# Fitting a nanobody to a RelE/StbE toxin

Let's begin with an aspartate, a negative charge set among the mostly hydrophobic side chains of a few β-strands. It belongs to our target, a RelE/StbE family mRNA interferase toxin from a type II toxin-antitoxin system.

Target sequence: MKRPLLRSPAFVRAAQKLVKKNPDIIREFHSTLELLAENAFHPKLKTHKLKGKLEGSWACSVDYDLRILFDFVTFQGKEAILLLTLGTHKEVY

Starting nanobody: QLQLVESGGGLVQAGGSMRLSCAASRNIIVIFVGWHRQAPGKQRELVAKITDEYPTYADSVKGRFTISRDNTKNTVYLQMNSLKVEDTAVYYCAALTLNPLEQYWGQGTQVTVSS

In silico complex, binder last:
């Protein structure tokens, strides 16, 4: 069941910086977003609920270090994914 | 440094309403702003969060509480209706910033709901 991806302003800014700094990540980043929309709980994503400062939000993995932070929200009567930002393991945990 | 100041707490009878405000000391990019609460002897819990224009709520407050934002005043509000004794807690405003990715907390404001 595919969910729409909604992009927050913070996510757009973070994604732009990532692509500028590390253009080689683009393929893996986009593949991760596609998989997230298709199946947010796919084992490869290692999707998990966050605690502490990020309580109430979710993270999934792009690679060994990079995480996509997101919320589940209702948009136009359907469940959607709101992309919050990107973070390294150190920044998130 | 971002400073958050809560206001609007106090004593209210069950069934009543109250509005909390959270004012930010500066206009910086935040990912979300949320309200948490902690009742005596309980763990702190997220009550409501607003990311951009998208609010989310804990199940215990859905339909009774509304979070909203006034960007012209750098202020987030929590409108609390149909209050119950179980809503008694210290309410904390929190914001998650971008660059650095850090959460900032207010000092808290007491909400007491009497029967």
């Amino acid at each position: 069941m595919k969910r729409p991806l909604l992009r927050s302003p913070a996510f757009v800014r973070a994604a732009q910086k990532l692509v500028k700094k590390n253009p080689d990540i683009i393929r893996e980043f986009h593949s991760t977003l596609e998989l997230l929309a298709e199946n947010a709980f796919h084992p490869k994503l290692k999707t998990h609920k966050l605690k502490g400062k990020l309580e109430g939000s979710w993270a999934c993995s792009v690679d060994y270090d990079l995480r996509i932070l997101f919320d589940f929200v209702t948009f136009q009567g359907k469940e959607a994914i709101l992309l919050l930002t990107l973070g390294t393991h150190k920044e998130v945990y | 440094q971002l400073q958050l100041v809560e206001s609007g707490g106090g004593l209210v009878q069950a069934g009543g309403s109250m509005r909390l405000s959270c004012a930010a000391s500066r206009n910086i990019i935040v990912i979300f702003v949320g309200w948490h609460r902690q009742a005596p002897g309980k763990q702190r819990e997220l009550v409501a969060k607003i990311t951009d224009e998208y609010p989310t709520y804990a199940d215990s407050v859905k339909g009774r509480f509304t979070i909203s934002r006034d960007n012209t005043k750098n202020t987030v509000y929590l409108q609390m209706n149909s209050l119950k004794v179980e809503d008694t807690a210290v309410y904390y405003c929190a914001a998650l910033t971008l660059n650095p990715l850090e959460q900032y907390w207010g000092q808290g404001t007491q909400v007491t709901v009497s029967s």

Numbering runs sequentially along each chain, with no antibody scheme. Our aspartate is D71, and its neighbours on the toxin include V73, L82 and L84, a loop from K53 to S57, and a helix carrying P9, A10 and R13.

We compare each variant with the parent, the best design up to that point. Every structure and outcome here comes from computation, with nothing measured in an assay.

## Around the toxin's strands and K53 loop

Our first variant combines Y54→I in the nanobody's CDR2 with L101→W in CDR3, and is predicted to bind far more weakly. In the parent, Y54 rests on toxin L6, V73 and L82, while L101 touches E91 and hydrogen-bonds through its backbone to K53. The variant has no reliable pose, and we cannot divide the blame between its replacements.

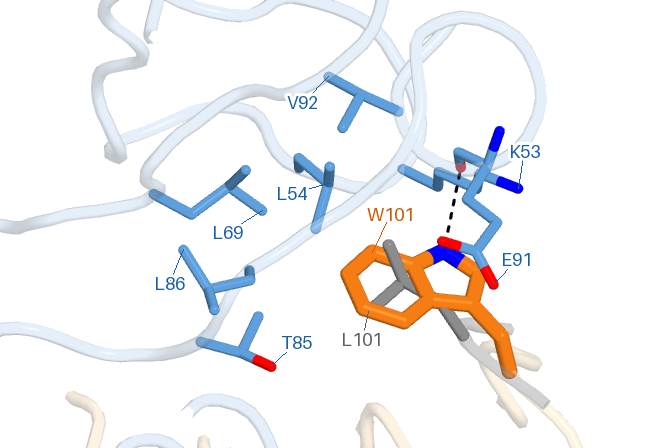
L101→W near toxin K53, L54 and E91, with the old side chain gray, the new one orange and toxin residues blue. Only one of the repeated predictions is pictured each time, with dashes for its possible hydrogen bonds; some don't hold up in repeat predictions, and the text doesn't count them.

Next come T51→Q in CDR2 and N99→Y in CDR3, and predicted binding is much weaker. Nanobody T51 sits against toxin L82 and L84, whereas N99 only grazes K17. Either larger side chain might crowd the interface, but the modelled complex is too uncertain to tell.

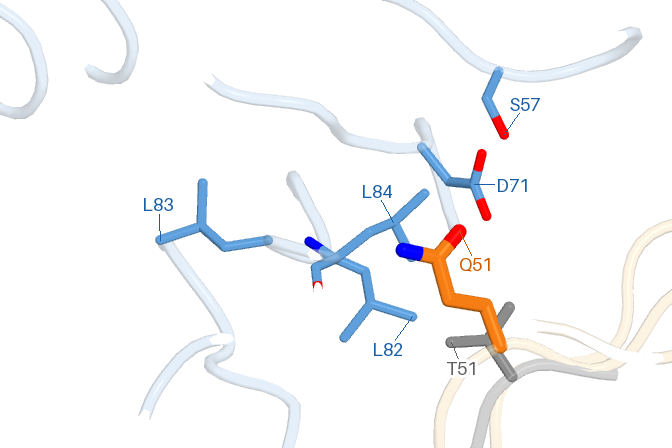
T51→Q, laid onto the parent's pose, with toxin D71, L82 and L84.

With L96→W alone, in CDR3, the nanobody is predicted to bind far more weakly. The parent's leucine meets toxin L54 in a hydrophobic contact. Tryptophan is hydrophobic too, so its bulk or shape is the likely trouble, though we have no trustworthy pose to check.

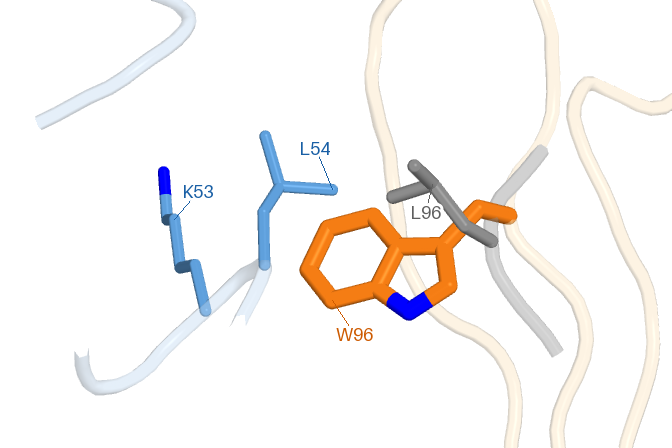
L96→W beside toxin K53 and L54.

Pair L96→Q with T56→F in CDR2, and computed binding drops steeply. Glutamine would bring a polar amide to toxin L54, and phenylalanine a large ring where threonine only brushes toxin F72 and V73. Either could contribute, and their new contacts are uncertain.

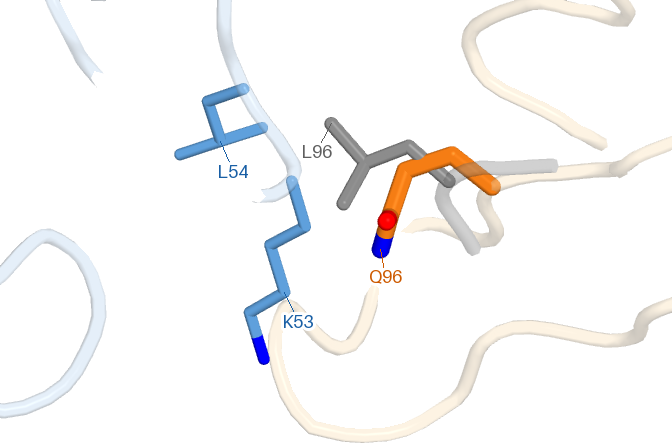
L96→Q beside toxin K53 and L54.

A variant with F32→Y in CDR1 and L101→I is predicted to bind more weakly. The first adds a hydroxyl to a ring that lies against toxin L54 and L84; the second moves a side-chain branch near toxin E91. Both look conservative, yet together they leave no dependable pose.

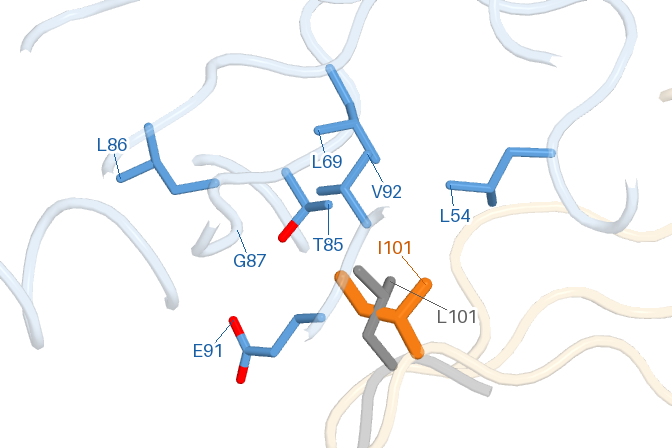
L101→I among toxin L54, L69, T85 and E91.

## CDR2 and the loops beside it

Now take T51→R by itself, which is predicted to bind much more weakly. A compact threonine against toxin L82 and L84 gives way to a long, charged side chain. The pose is unreliable, but arginine plausibly suits neither the space nor the leucines.

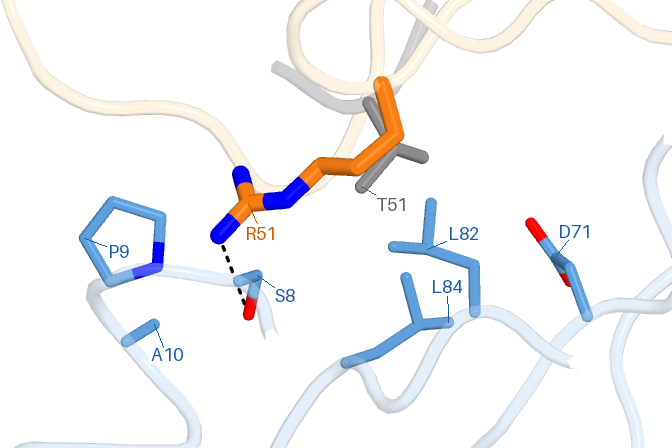
T51→R with toxin S8, D71, L82 and L84.

The opposite charge, T51→D, also weakens predicted binding greatly, again without a credible pose. Aspartate is close to threonine in size, so bulk cannot be the whole story. Stripping water from a charge beside the toxin's leucines is probably costly whatever its sign.

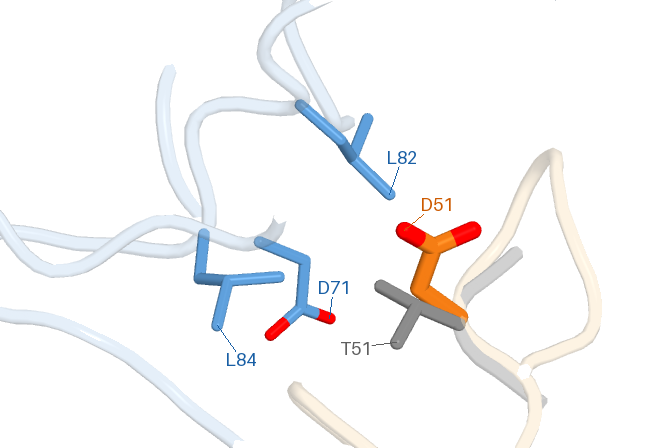
T51→D, laid onto the parent's pose, with toxin D71, L82 and L84.

One position along, D52→S leaves predicted binding about the same. Aspartate leans on toxin P9, which serine hardly reaches. Over in CDR3, L101 gains packing against toxin K53 while Q103 loses its hydrogen bond to that residue's backbone. The charge at position 52 seems dispensable, but we keep the parent.

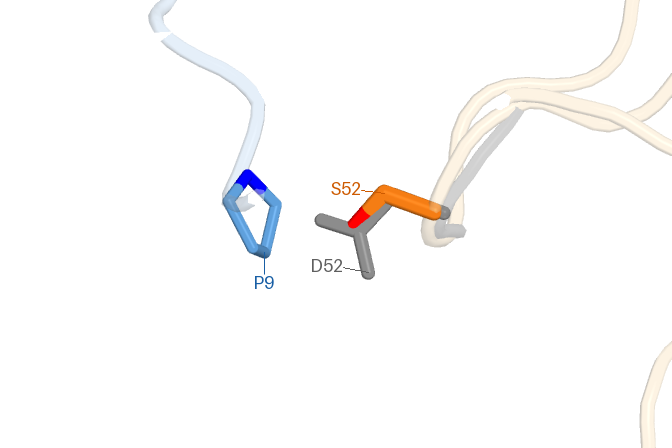
D52→S next to toxin P9.

Combining F32→N in CDR1 with L98→F in CDR3 gives a variant predicted to bind far more weakly. It removes the ring covering toxin L54 and L84 and enlarges the side chain facing A10 on the helix. With no settled pose, we cannot separate these effects.

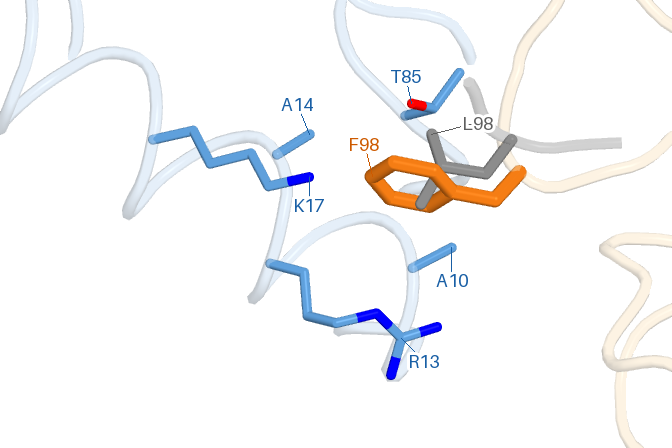
L98→F near toxin A10, R13, K17 and T85.

For K49→L in CDR2, the prediction is much weaker binding. This lysine forms the salt bridge to our aspartate, toxin D71, and hydrogen-bonds to S57 and the backbone of G56. A leucine side chain can do none of this, which probably explains why the variant cannot be placed with confidence.

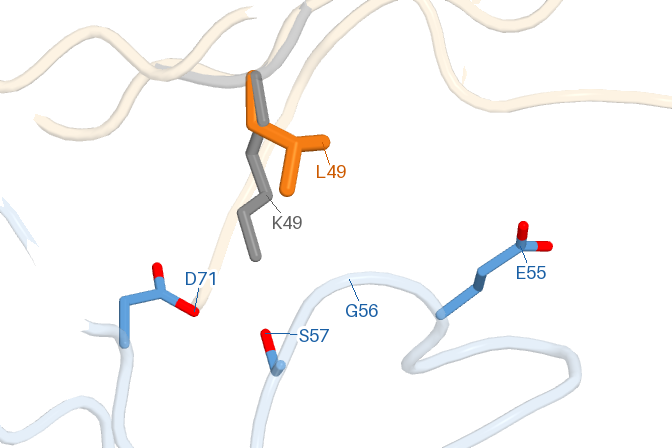
K49→L, laid onto the parent's pose, with toxin G56, S57 and D71.

The single replacement Y54→S is predicted to bind far more weakly. Tyrosine spreads its ring over toxin L6, V73 and L82. The new pose is uncertain, but a small, polar serine presumably leaves that hydrophobic patch uncovered.

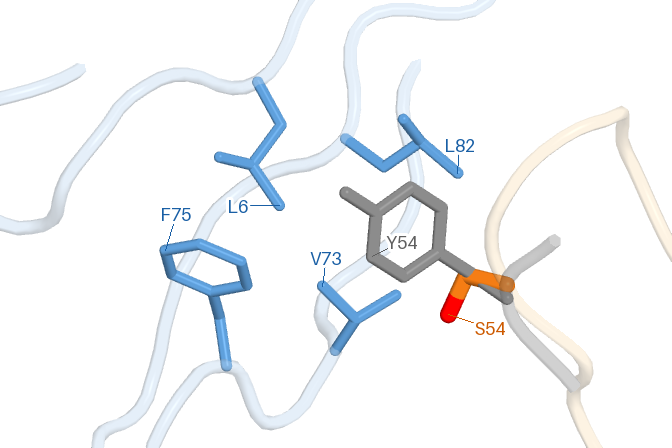
Y54→S with toxin L6, V73, F75 and L82.

Staying in CDR2, D52→L with T56→V is predicted to bind more tightly. Leucine reaches toxin S8 as well as P9, and valine settles against D71, where threonine had only skimmed F72 and V73. The nanobody's framework L46 gains a backbone hydrogen bond to toxin E55, while K49 trades its hydrogen bond to G56 for packing. Fuller surface contact may explain the gain, though this variant credits neither replacement alone. We carry both forward in the new parent.

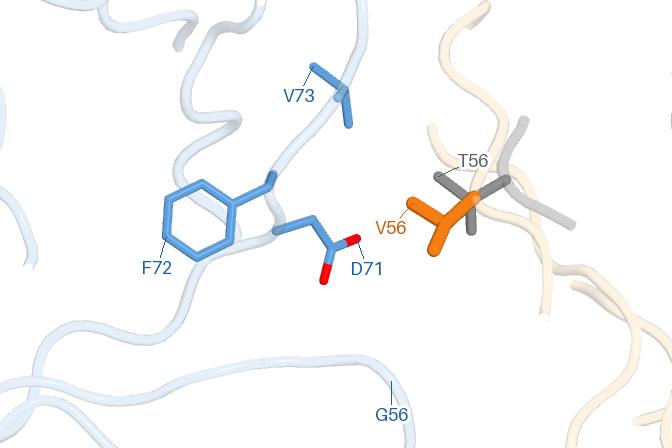
T56→V with toxin G56, D71, F72 and V73.

On that parent, Y54→W weakens predicted binding. Tyrosine by now touches toxin F75 along with L6, V73 and L82, and tryptophan touches the same residues, so the contacts don't explain the loss. Tyrosine stays.

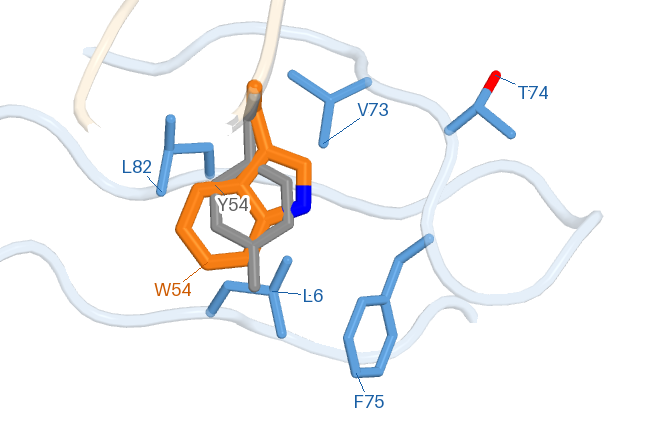
Y54→W against toxin L6, V73, F75 and L82.

## CDR1 and CDR3, facing toxin L54 and T85

In CDR1, I31→L is predicted to bind more tightly and gives us our next parent. Isoleucine contacts toxin L84 and T85, while leucine here keeps only L84. No new contact accounts for the gain; perhaps moving the branch away from the backbone eases the fit.

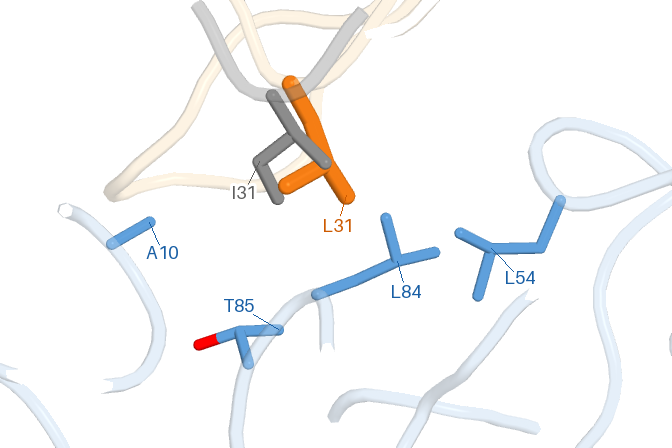
I31→L with toxin A10, L54, L84 and T85.

Back in CDR3, L96→P brings a large fall in predicted binding. The parent's leucine lies along toxin K53 and L54. Proline has less reach and restricts the backbone, so it may distort CDR3, although no convincing pose shows this.

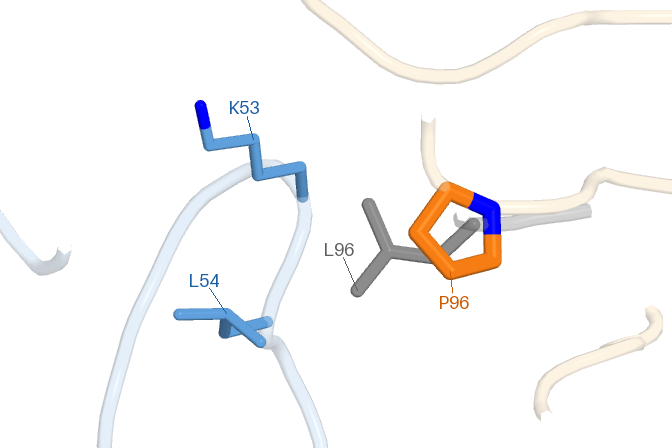
L96→P, laid onto the parent's pose, beside toxin K53 and L54.

With L98→D in the same loop, the nanobody is predicted to bind more tightly. In this parent, leucine makes only glancing contact with toxin A10, R13 and T85. Aspartate tucks against A10 and hydrogen-bonds to T85, apparently making better use of a partly polar site. D98 joins the parent.

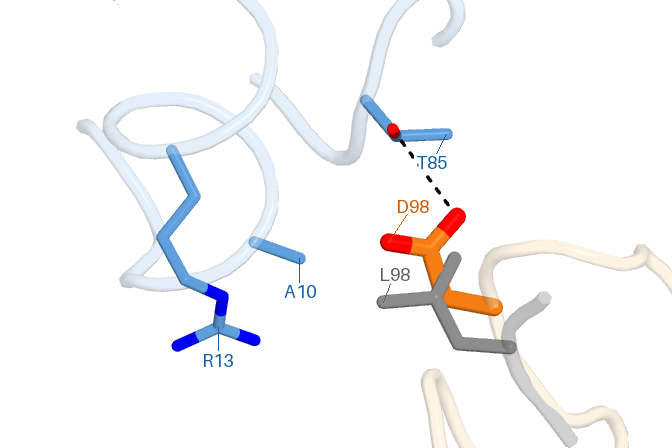
L98→D with toxin A10, R13 and T85.

## CDR2 near toxin S8 and P9

We turn to L52→S, and predicted binding is weaker. Leucine covers toxin S8 and P9, whereas serine scarcely meets P9. Recall that serine and aspartate fare alike here: taken together, these results suggest that leucine's packing contributes to the gain from the earlier pair. We keep leucine.

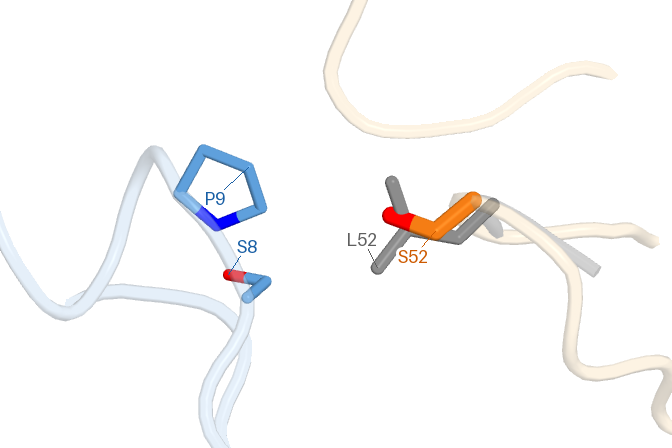
L52→S beside toxin S8 and P9.

Next door, T51→Y is predicted to bind far more weakly. The ring keeps toxin L84 but exchanges L82 for S8, and other contacts shift. Nanobody K49 loses its salt bridge to D71 and hydrogen-bonds to the E55 backbone; F32 moves from toxin L54 to D71; D98 swaps its T85 hydrogen bond for a salt bridge with R13. The bulky ring seems to push the interface out of register.

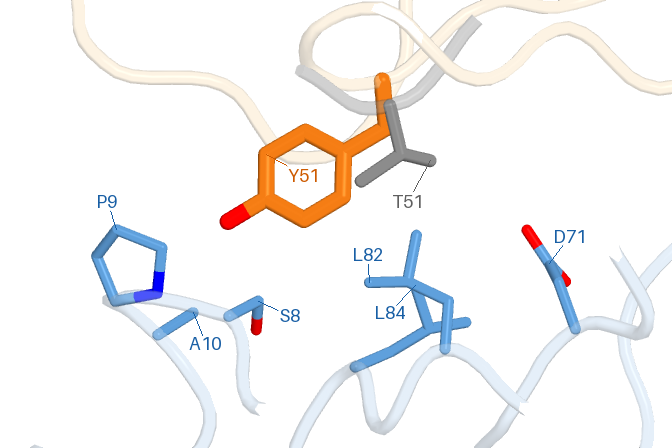
T51→Y with toxin S8, D71, L82 and L84.

## The whole interface

The best design carries I31→L, D52→L, T56→V and L98→D. Its modelled interface is confident, and it is predicted to bind far more tightly than the starting nanobody.

Final nanobody: QLQLVESGGGLVQAGGSMRLSCAASRNIIVLFVGWHRQAPGKQRELVAKITLEYPVYADSVKGRFTISRDNTKNTVYLQMNSLKVEDTAVYYCAALTDNPLEQYWGQGTQVTVSS

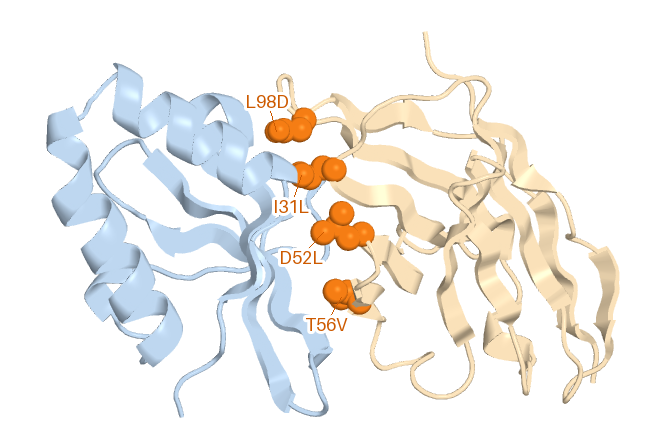
The final complex, with the toxin pale blue, the nanobody pale orange and the side chains that differ from the start as orange spheres.

So what does this toxin want from a binder? In CDR2, the predictions favor a lysine at 49 for toxin D71 and S57, a small, uncharged threonine at 51 against L82 and L84, and a tyrosine at 54 across L6, V73, F75 and L82. In CDR3, they favor leucine at 96 against toxin K53 and L54.

Around that core, they favor leucines at nanobody positions 31 and 52, facing toxin L84 and the S8–P9 stretch respectively, and an aspartate at 98 to accept a hydrogen bond from T85. Nanobody F32, V56 and L101 also make contact, but they change only in pairs, so their individual preferences are less certain.

The predictions argue against charge or bulk at nanobody position 51, giving up the lysine at 49, replacing tyrosine 54 with serine or even tryptophan, and putting tryptophan or proline at 96.